# Side-chain swaps in a minibinder for a HAD-IIB hydrolase

The target is a HAD-IIB family hydrolase from a Bacillota bacterium, and the binder has 79 residues. All structures and binding effects described here are computed, and none has been measured.

Target sequence: MVSILCDVDGCLVPGRGEMWDFAGLSELAERNHSREFTFALCSSRPAPFLEAVARQLLISDYCICENGALLYHPLTKEAILNPIIPQDFFKEQENIHRILEEIIGGKEIVVEVGKSYTFSVNTINPELLPEIEPVIEERLAEAPIDISKSSRSIEIVPRGINKAEGVQFWCEITNTDPDRVLAIGDTDNDLPMFSAAARSAAPANCSELVRSSVDYVSEYPMVRGVLDIYVKAKTIMD

Starting design: MEIDLLAIARSTPEGRKKLEKYGKKFEELEKELKKENPGFFDYEEFTVKAMSIVNSDPDWQPESRKVRFGILQEILKKY

Backbone model:
Amino acid sequence: MVSILCDVDGCLVPGRGEMWDFAGLSELAERNHSREFTFALCSSRPAPFLEAVARQLLISDYCICENGALLYHPLTKEAILNPIIPQDFFKEQENIHRILEEIIGGKEIVVEVGKSYTFSVNTINPELLPEIEPVIEERLAEAPIDISKSSRSIEIVPRGINKAEGVQFWCEITNTDPDRVLAIGDTDNDLPMFSAAARSAAPANCSELVRSSVDYVSEYPMVRGVLDIYVKAKTIMD
Amino acid sequence: MEIDLLAIARSTPEGRKKLEKYGKKFEELEKELKKENPGFFDYEEFTVKAMSIVNSDPDWQPESRKVRFGILQEILKKY
């Protein structure tokens, strides 16, 4: 049986402020209800966000939350913390948050609400991120974290946490053979997820680097691309 | 074959009644989120909380899944 691990932003839903394709999501929910494949989410988003999406999509397996820091089951509500998170991270968590708030104070920048073990520094004005990134790196240089960036956010995670580790942890917890995993993503921050999966695919809106890296690129964007990949999953896995 | 979710949501008195009910609930949710983060509205956070409100309603029947998608689509398009 194929296990599909799918990113949310840019794959199932558009960028910020854009209307979601509820007709496409409805079709994907019907396919998940038939349970031809395992389908689960792998995202930087926190568990409450992913629970809402997963329940809407009739997903019945653990989802990878907060870039692999946490697994969360949308039906049983079980949460499993990734044991590789450094113990020092928990001691530093409040201090990291305080430092981030000091850096962003008085700016059109926020630390995303609802994250339990990671931090996302977001803004509607992405040109502000290059200004603050070096300050964050300097101020958190001694913290047990890794920092990555996208066009819209700076992601701060416990050291060792990334989507590749998240997929590996997910496979262990679910007793899934990694050779049966198909990963779906659209941006460069999904490259770790692809590296941990046997095969990878992307919707049409993916980055040029993702397009050149994955095994299959759909001609359809976002959730329509995910539906295309879903019906072709067995072929892609051959 | 594209599903017309608006037609489904509007096709019954129950669907129309729920459109009004959730329209009011989503307005309240919008106000709560704007209060928590003045000057920054997270549309995606709003959307997933709206989905949770609709999906947690115990009055839904099994065959109403498409109606729920229609209600979400109709109400959220104004935001």

The binder docks mainly through helices 3 and 4. On helix 3, Thr47, Val48 and Met51 lie against the target's Trp20, while Glu44 pairs with the target's Arg16. On helix 4, Phe69, Leu72, Gln73 and Leu76 gather around the target's Phe22. Each candidate is compared with the working design, the best found up to that point.

## Arg68 to Val

Swapping Arg68 for Val is favored by the calculation, and the candidate becomes the working design. Neither side chain at this helix 4 position steadily touches the target, so the effect is probably indirect. Elsewhere, binder Glu44 gains a salt bridge to target Arg45 and approaches Asp9, while binder Phe40 leaves target Val110 and Ile124.

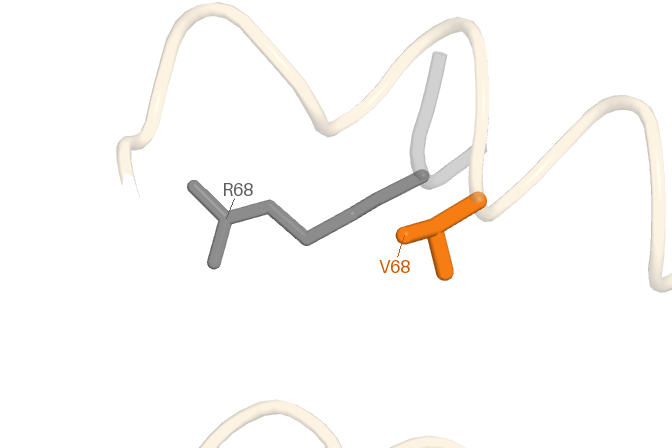
Arg68 to Val, with the old side chain gray and the new one orange; target residues, blue in these close-ups, are too distant to appear. In every panel, a dashed line is a polar contact in that particular model; some don't hold up in repeat predictions, and the text doesn't count them.

## Arg65 to Pro

Pro in place of Arg65 ranks about level, and Arg stays. On helix 4, Arg touches target Ser26, Ala29 and Leu58 and hydrogen-bonds to the Gln56 backbone. Pro rests on Gln56 and Leu58, and new contacts from its neighbors may offset the losses.

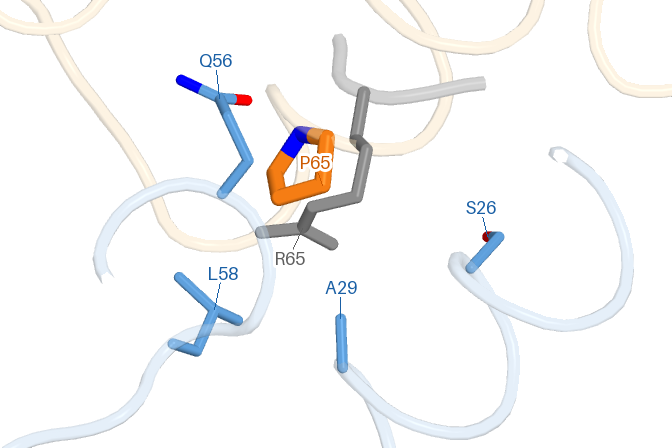
Arg65 to Pro beside target Ser26, Ala29, Gln56 and Leu58.

## Glu44 to Tyr

Changing Glu44 to Tyr is predicted to weaken binding greatly, so Glu is kept. Tyr hydrogen-bonds to target Asp9 and Arg45 and packs against Val13, Trp20 and Phe49, but gives up the salt bridge to Arg45. Extra contacts apparently cannot make up for the lost charge or added bulk.

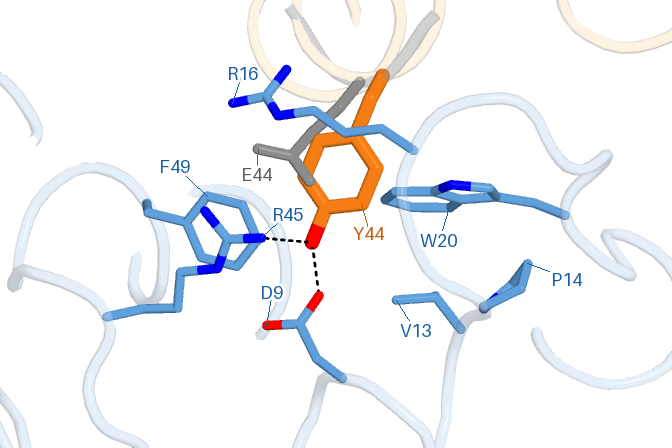
Glu44 to Tyr among target Asp9, Trp20, Arg45 and Phe49.

## Tyr43 to Lys, Met51 to Leu, Gln73 to Glu

Together, Tyr43 to Lys, Met51 to Leu and Gln73 to Glu are predicted to be harmless but no help, and none is kept. Lys43 trades packing on target Gly17 and Glu18 for a hydrogen bond to the Gly17 backbone. Leu51 holds target Ala52 and Gln56 but loses Trp20 and Val53, and Glu73 shifts from target Phe22 to Met19.

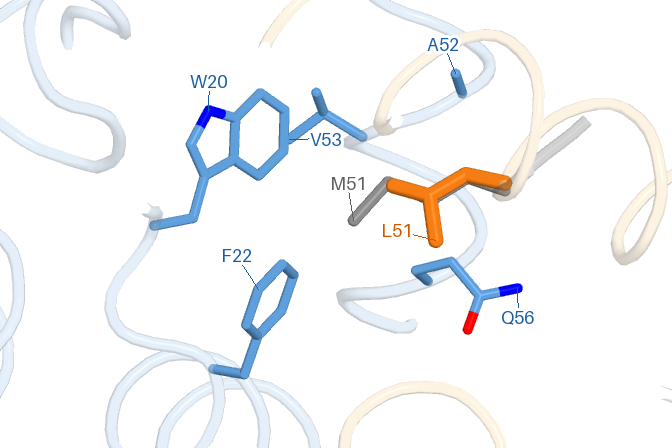
Met51 to Leu near target Trp20, Ala52, Val53 and Gln56.

## Tyr43 to Lys, Lys66 to Tyr, Gln73 to Leu

Combining Tyr43 to Lys, Lys66 to Tyr and Gln73 to Leu scores far below the working design and is rejected. No reliable docking emerges. Lys43 was tolerated in the previous combination, which casts suspicion on losing Lys66's salt bridge to target Glu30, or on changing Gln73 beside target Phe22.

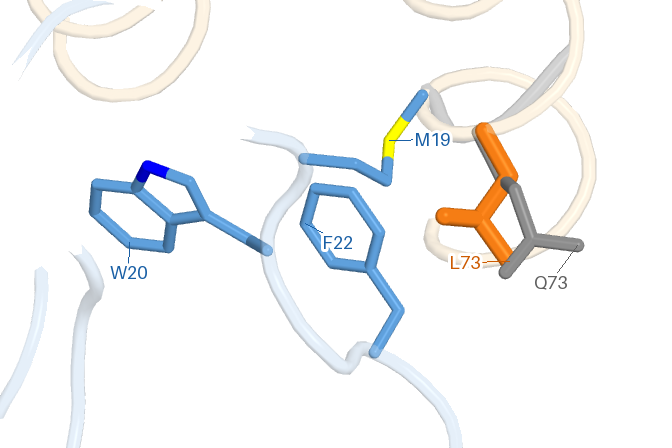
Gln73 to Leu, overlaid on the earlier pose, near target Met19, Trp20 and Phe22.

## Glu44 to Arg

The calculation strongly disfavors Glu44 to Arg, and the swap is dropped. The binder's placement becomes uncertain, plausibly because a long, positive side chain now faces target Arg45, Glu's former partner.

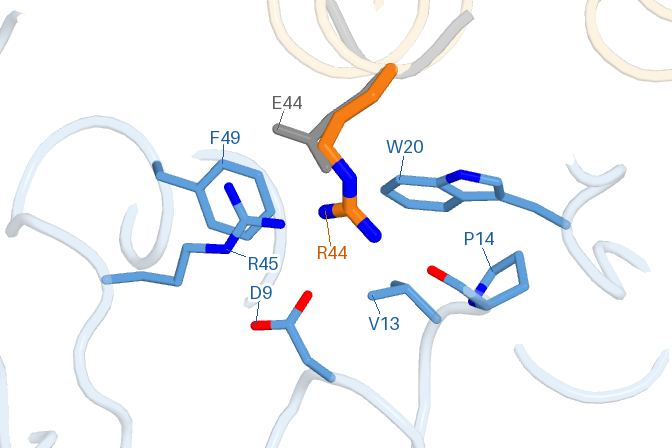
Glu44 to Arg, overlaid on the earlier pose, near target Asp9, Trp20 and Arg45.

## Glu44 to Asp

Shortening Glu44 to Asp leaves predicted binding essentially unchanged, and Glu remains. Asp preserves the salt bridge to target Arg45, still sits near Asp9, and exchanges contact with Phe49 for packing and a hydrogen bond with Trp20. Charge seems to matter more than exact reach.

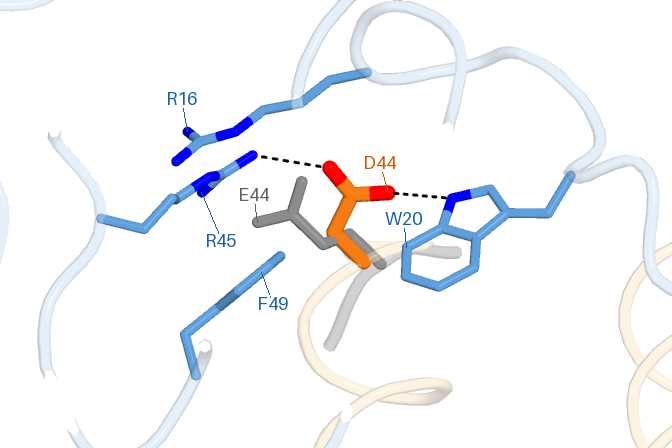
Glu44 to Asp beside target Arg16, Trp20, Arg45 and Phe49.

## Tyr43 to Asn, Leu72 to Pro, Gln73 to Val

The candidate with Tyr43 to Asn, Leu72 to Pro and Gln73 to Val ranks far worse and is discarded. It has no dependable binding pose. Leu72 and Gln73 both lay against target Phe22, and proline could disrupt their helix, but no single swap can be blamed.

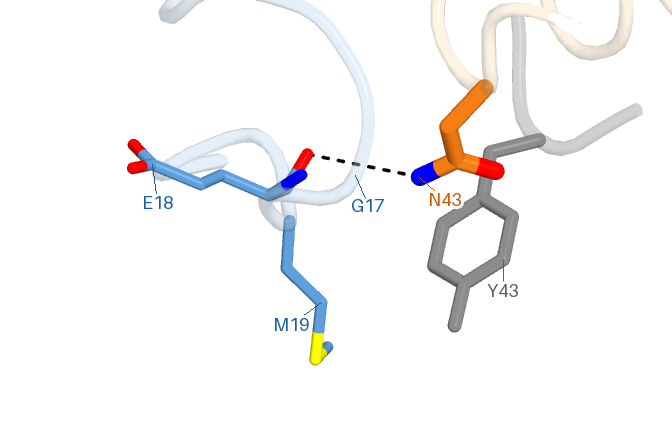
Tyr43 to Asn near target Gly17, Glu18 and Met19.

## Glu44 to Phe

Replacing Glu44 with Phe is predicted to be very harmful, so Glu stays. The ring packs against target Val13, Trp20, Arg45 and Phe49 but cannot form a salt bridge. As with Tyr, aromatic packing appears a poor substitute for a small acid.

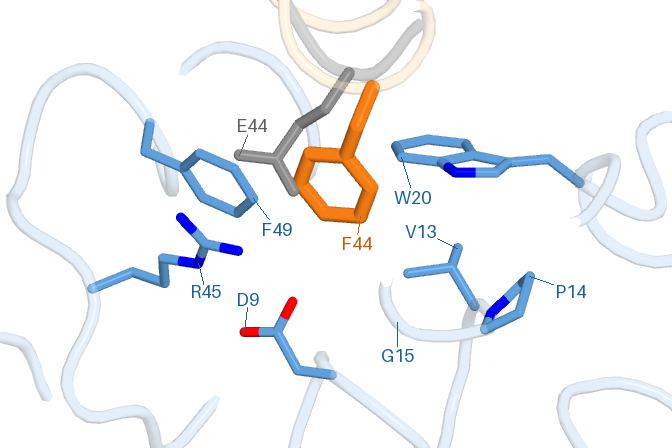
Glu44 to Phe among target Val13, Trp20, Arg45 and Phe49.

## Phe40 to Trp

Phe40 to Trp scores about the same as the working design and is not adopted. Neither ring at this loop position makes lasting contact with the target, which may explain the indifference.

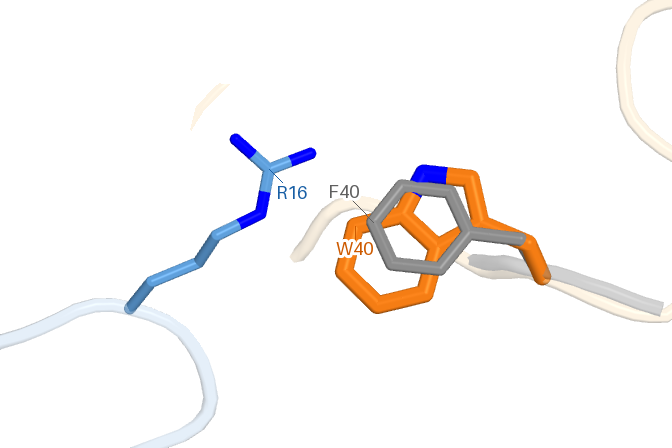
Phe40 to Trp near target Arg16.

## Thr47 to Lys, Val48 to Ala, Lys66 to Pro

Making Thr47 to Lys, Val48 to Ala and Lys66 to Pro together is heavily disfavored, and all are dropped. The complex cannot be modelled with confidence. Thr47 had touched target Trp20 and Phe22, Val48 had met Phe49, and Lys66 had paired with Glu30. Disturbing any of these could contribute.

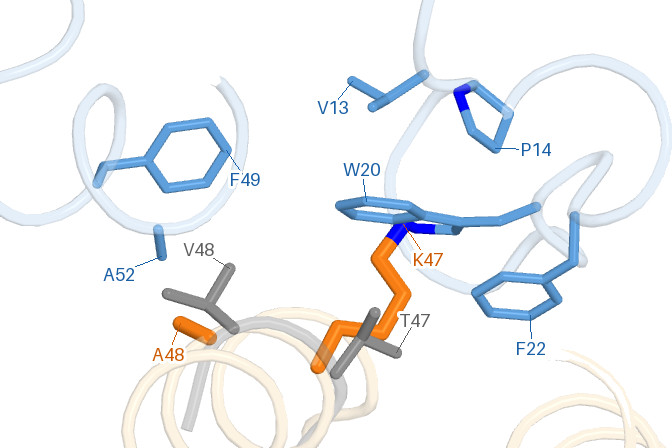
Thr47 to Lys and Val48 to Ala, overlaid on the earlier pose, near target Trp20, Phe22 and Phe49.

## Met51 to Val, Asn55 to Lys, Lys66 to Ala

The combination of Met51 to Val, Asn55 to Lys and Lys66 to Ala ranks much worse and is set aside. Its docking is unresolved. The swaps shorten a side chain that reached target Trp20 and Val53, replace Asn55's amide, which hydrogen-bonded to target Gln56 and the Ala52 backbone, and remove the charge facing target Glu30. Their effects cannot be separated.

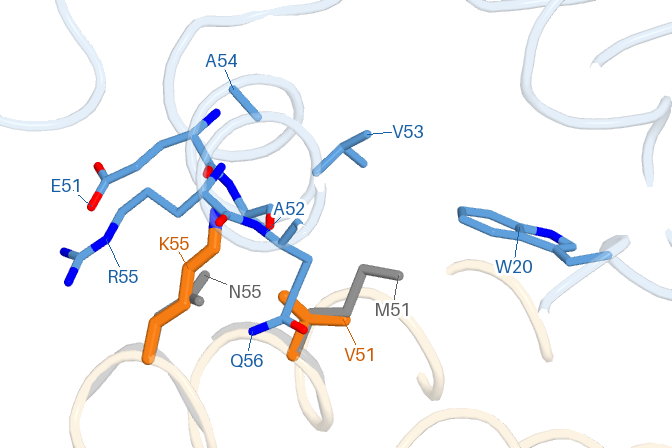
Asn55 to Lys and Met51 to Val, overlaid on the earlier pose, near target Trp20, Ala52, Arg55 and Gln56.

## Gly15 to Asn, Lys25 to Leu, Arg65 to Leu

Jointly, Gly15 to Asn, Lys25 to Leu and Arg65 to Leu are predicted to strengthen binding, and all enter the working design. The first two lie on helix 2, without steady target contact. Leu65 keeps target Ser26 and Ala29, loses Leu58, and packs on Gln56 instead of hydrogen-bonding to it. A nonpolar side chain may suit this uncharged patch, though the credit belongs to the set.

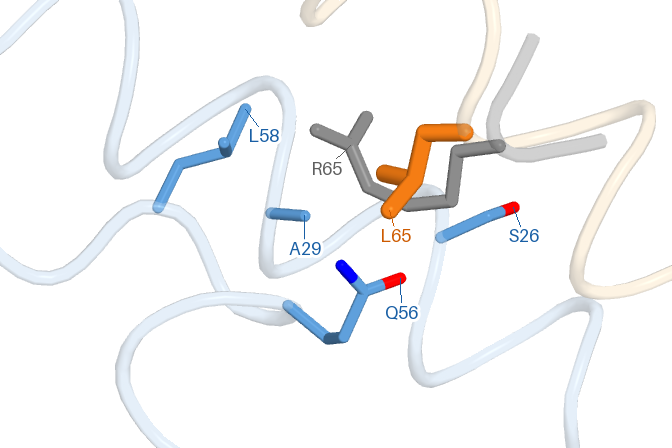
Arg65 to Leu beside target Ser26, Ala29, Gln56 and Leu58.

## Lys66 to Asp

Lys66 to Asp ranks worse, so Lys is retained. Asp hydrogen-bonds to target Ser26 but forfeits the salt bridge to target Glu30, the likely cost of reversing the charge. Binder Glu2 also loses its pairing with target Arg224.

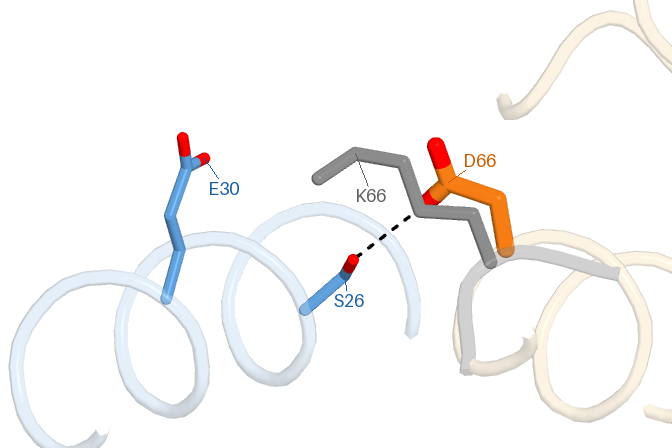
Lys66 to Asp beside target Ser26 and Glu30.

## Glu30 to Ala

Swapping the binder's own Glu30 for Ala is predicted to be helpful and is carried forward. This helix 2 position has no steady target contact before or after. Binder Asp42 gains a salt bridge to target Arg16, and binder Phe40 meets target Gly17, but the contacts do not show how the swap causes this.

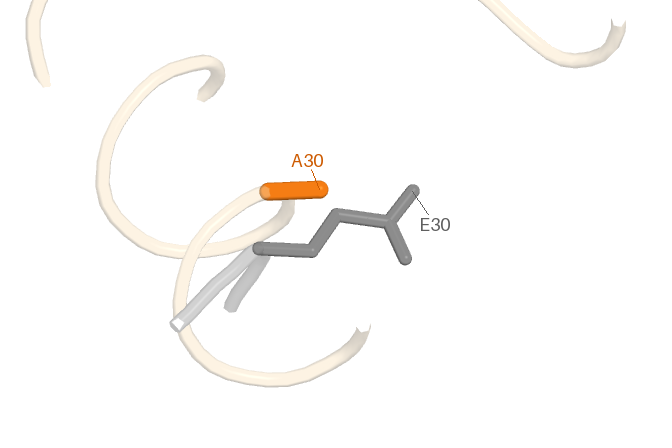
Binder Glu30 to Ala, with no target residue close enough to draw.

## Phe69 to Lys

With Phe69 changed to Lys, the candidate scores far below the working design and is rejected. No trustworthy pose remains. The helix 4 ring had nestled against target Phe22, Leu25, Ser26 and Gln56, a partly hydrophobic surface that a flexible, charged chain probably covers poorly.

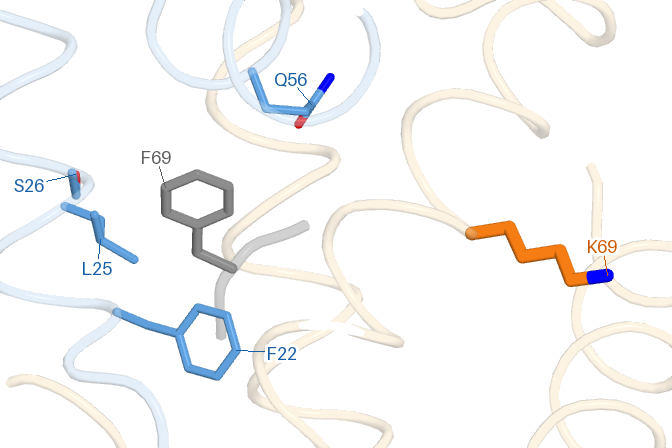
Phe69 to Lys, overlaid on the earlier pose, near target Phe22, Leu25, Ser26 and Gln56.

## The final design

The best design carries Gly15 to Asn, Lys25 to Leu, Glu30 to Ala, Arg65 to Leu and Arg68 to Val. It ranks far better than the start, and its interface is predicted with confidence.

Final sequence: MEIDLLAIARSTPENRKKLEKYGKLFEELAKELKKENPGFFDYEEFTVKAMSIVNSDPDWQPESLKVVFGILQEILKKY

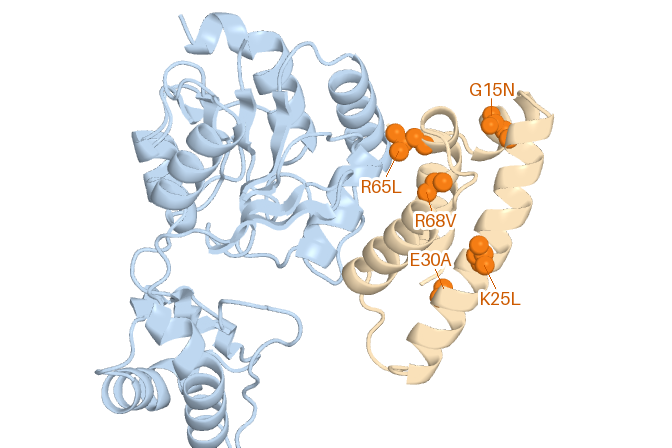
The final complex, with the target pale blue, the binder pale orange and the changed side chains as orange spheres.

## What this target wants

The predictions favor a small acid at binder position 44 facing target Arg45, Phe at 69 against target Phe22 and Leu25, and Lys at 66 opposite target Glu30. Single swaps support each of these.

Other preferences rest on modelled contacts and combined swaps. On helix 3, compact Thr47 and Val48 cover target Trp20 and Phe49, Met51 packs on Ala52 and Val53, and Asn55 hydrogen-bonds to Gln56. On helix 4, Leu72 and Leu76 give target Phe22 nonpolar partners, and Leu fits at 65. Positions outside the interface also deserve attention, as Val68 and Ala30 show.

The calculations argue against aromatic or positive side chains at 44, Lys at 69 and an acid at 66. They also suggest caution with proline within helix 4, which was tolerated only at 65.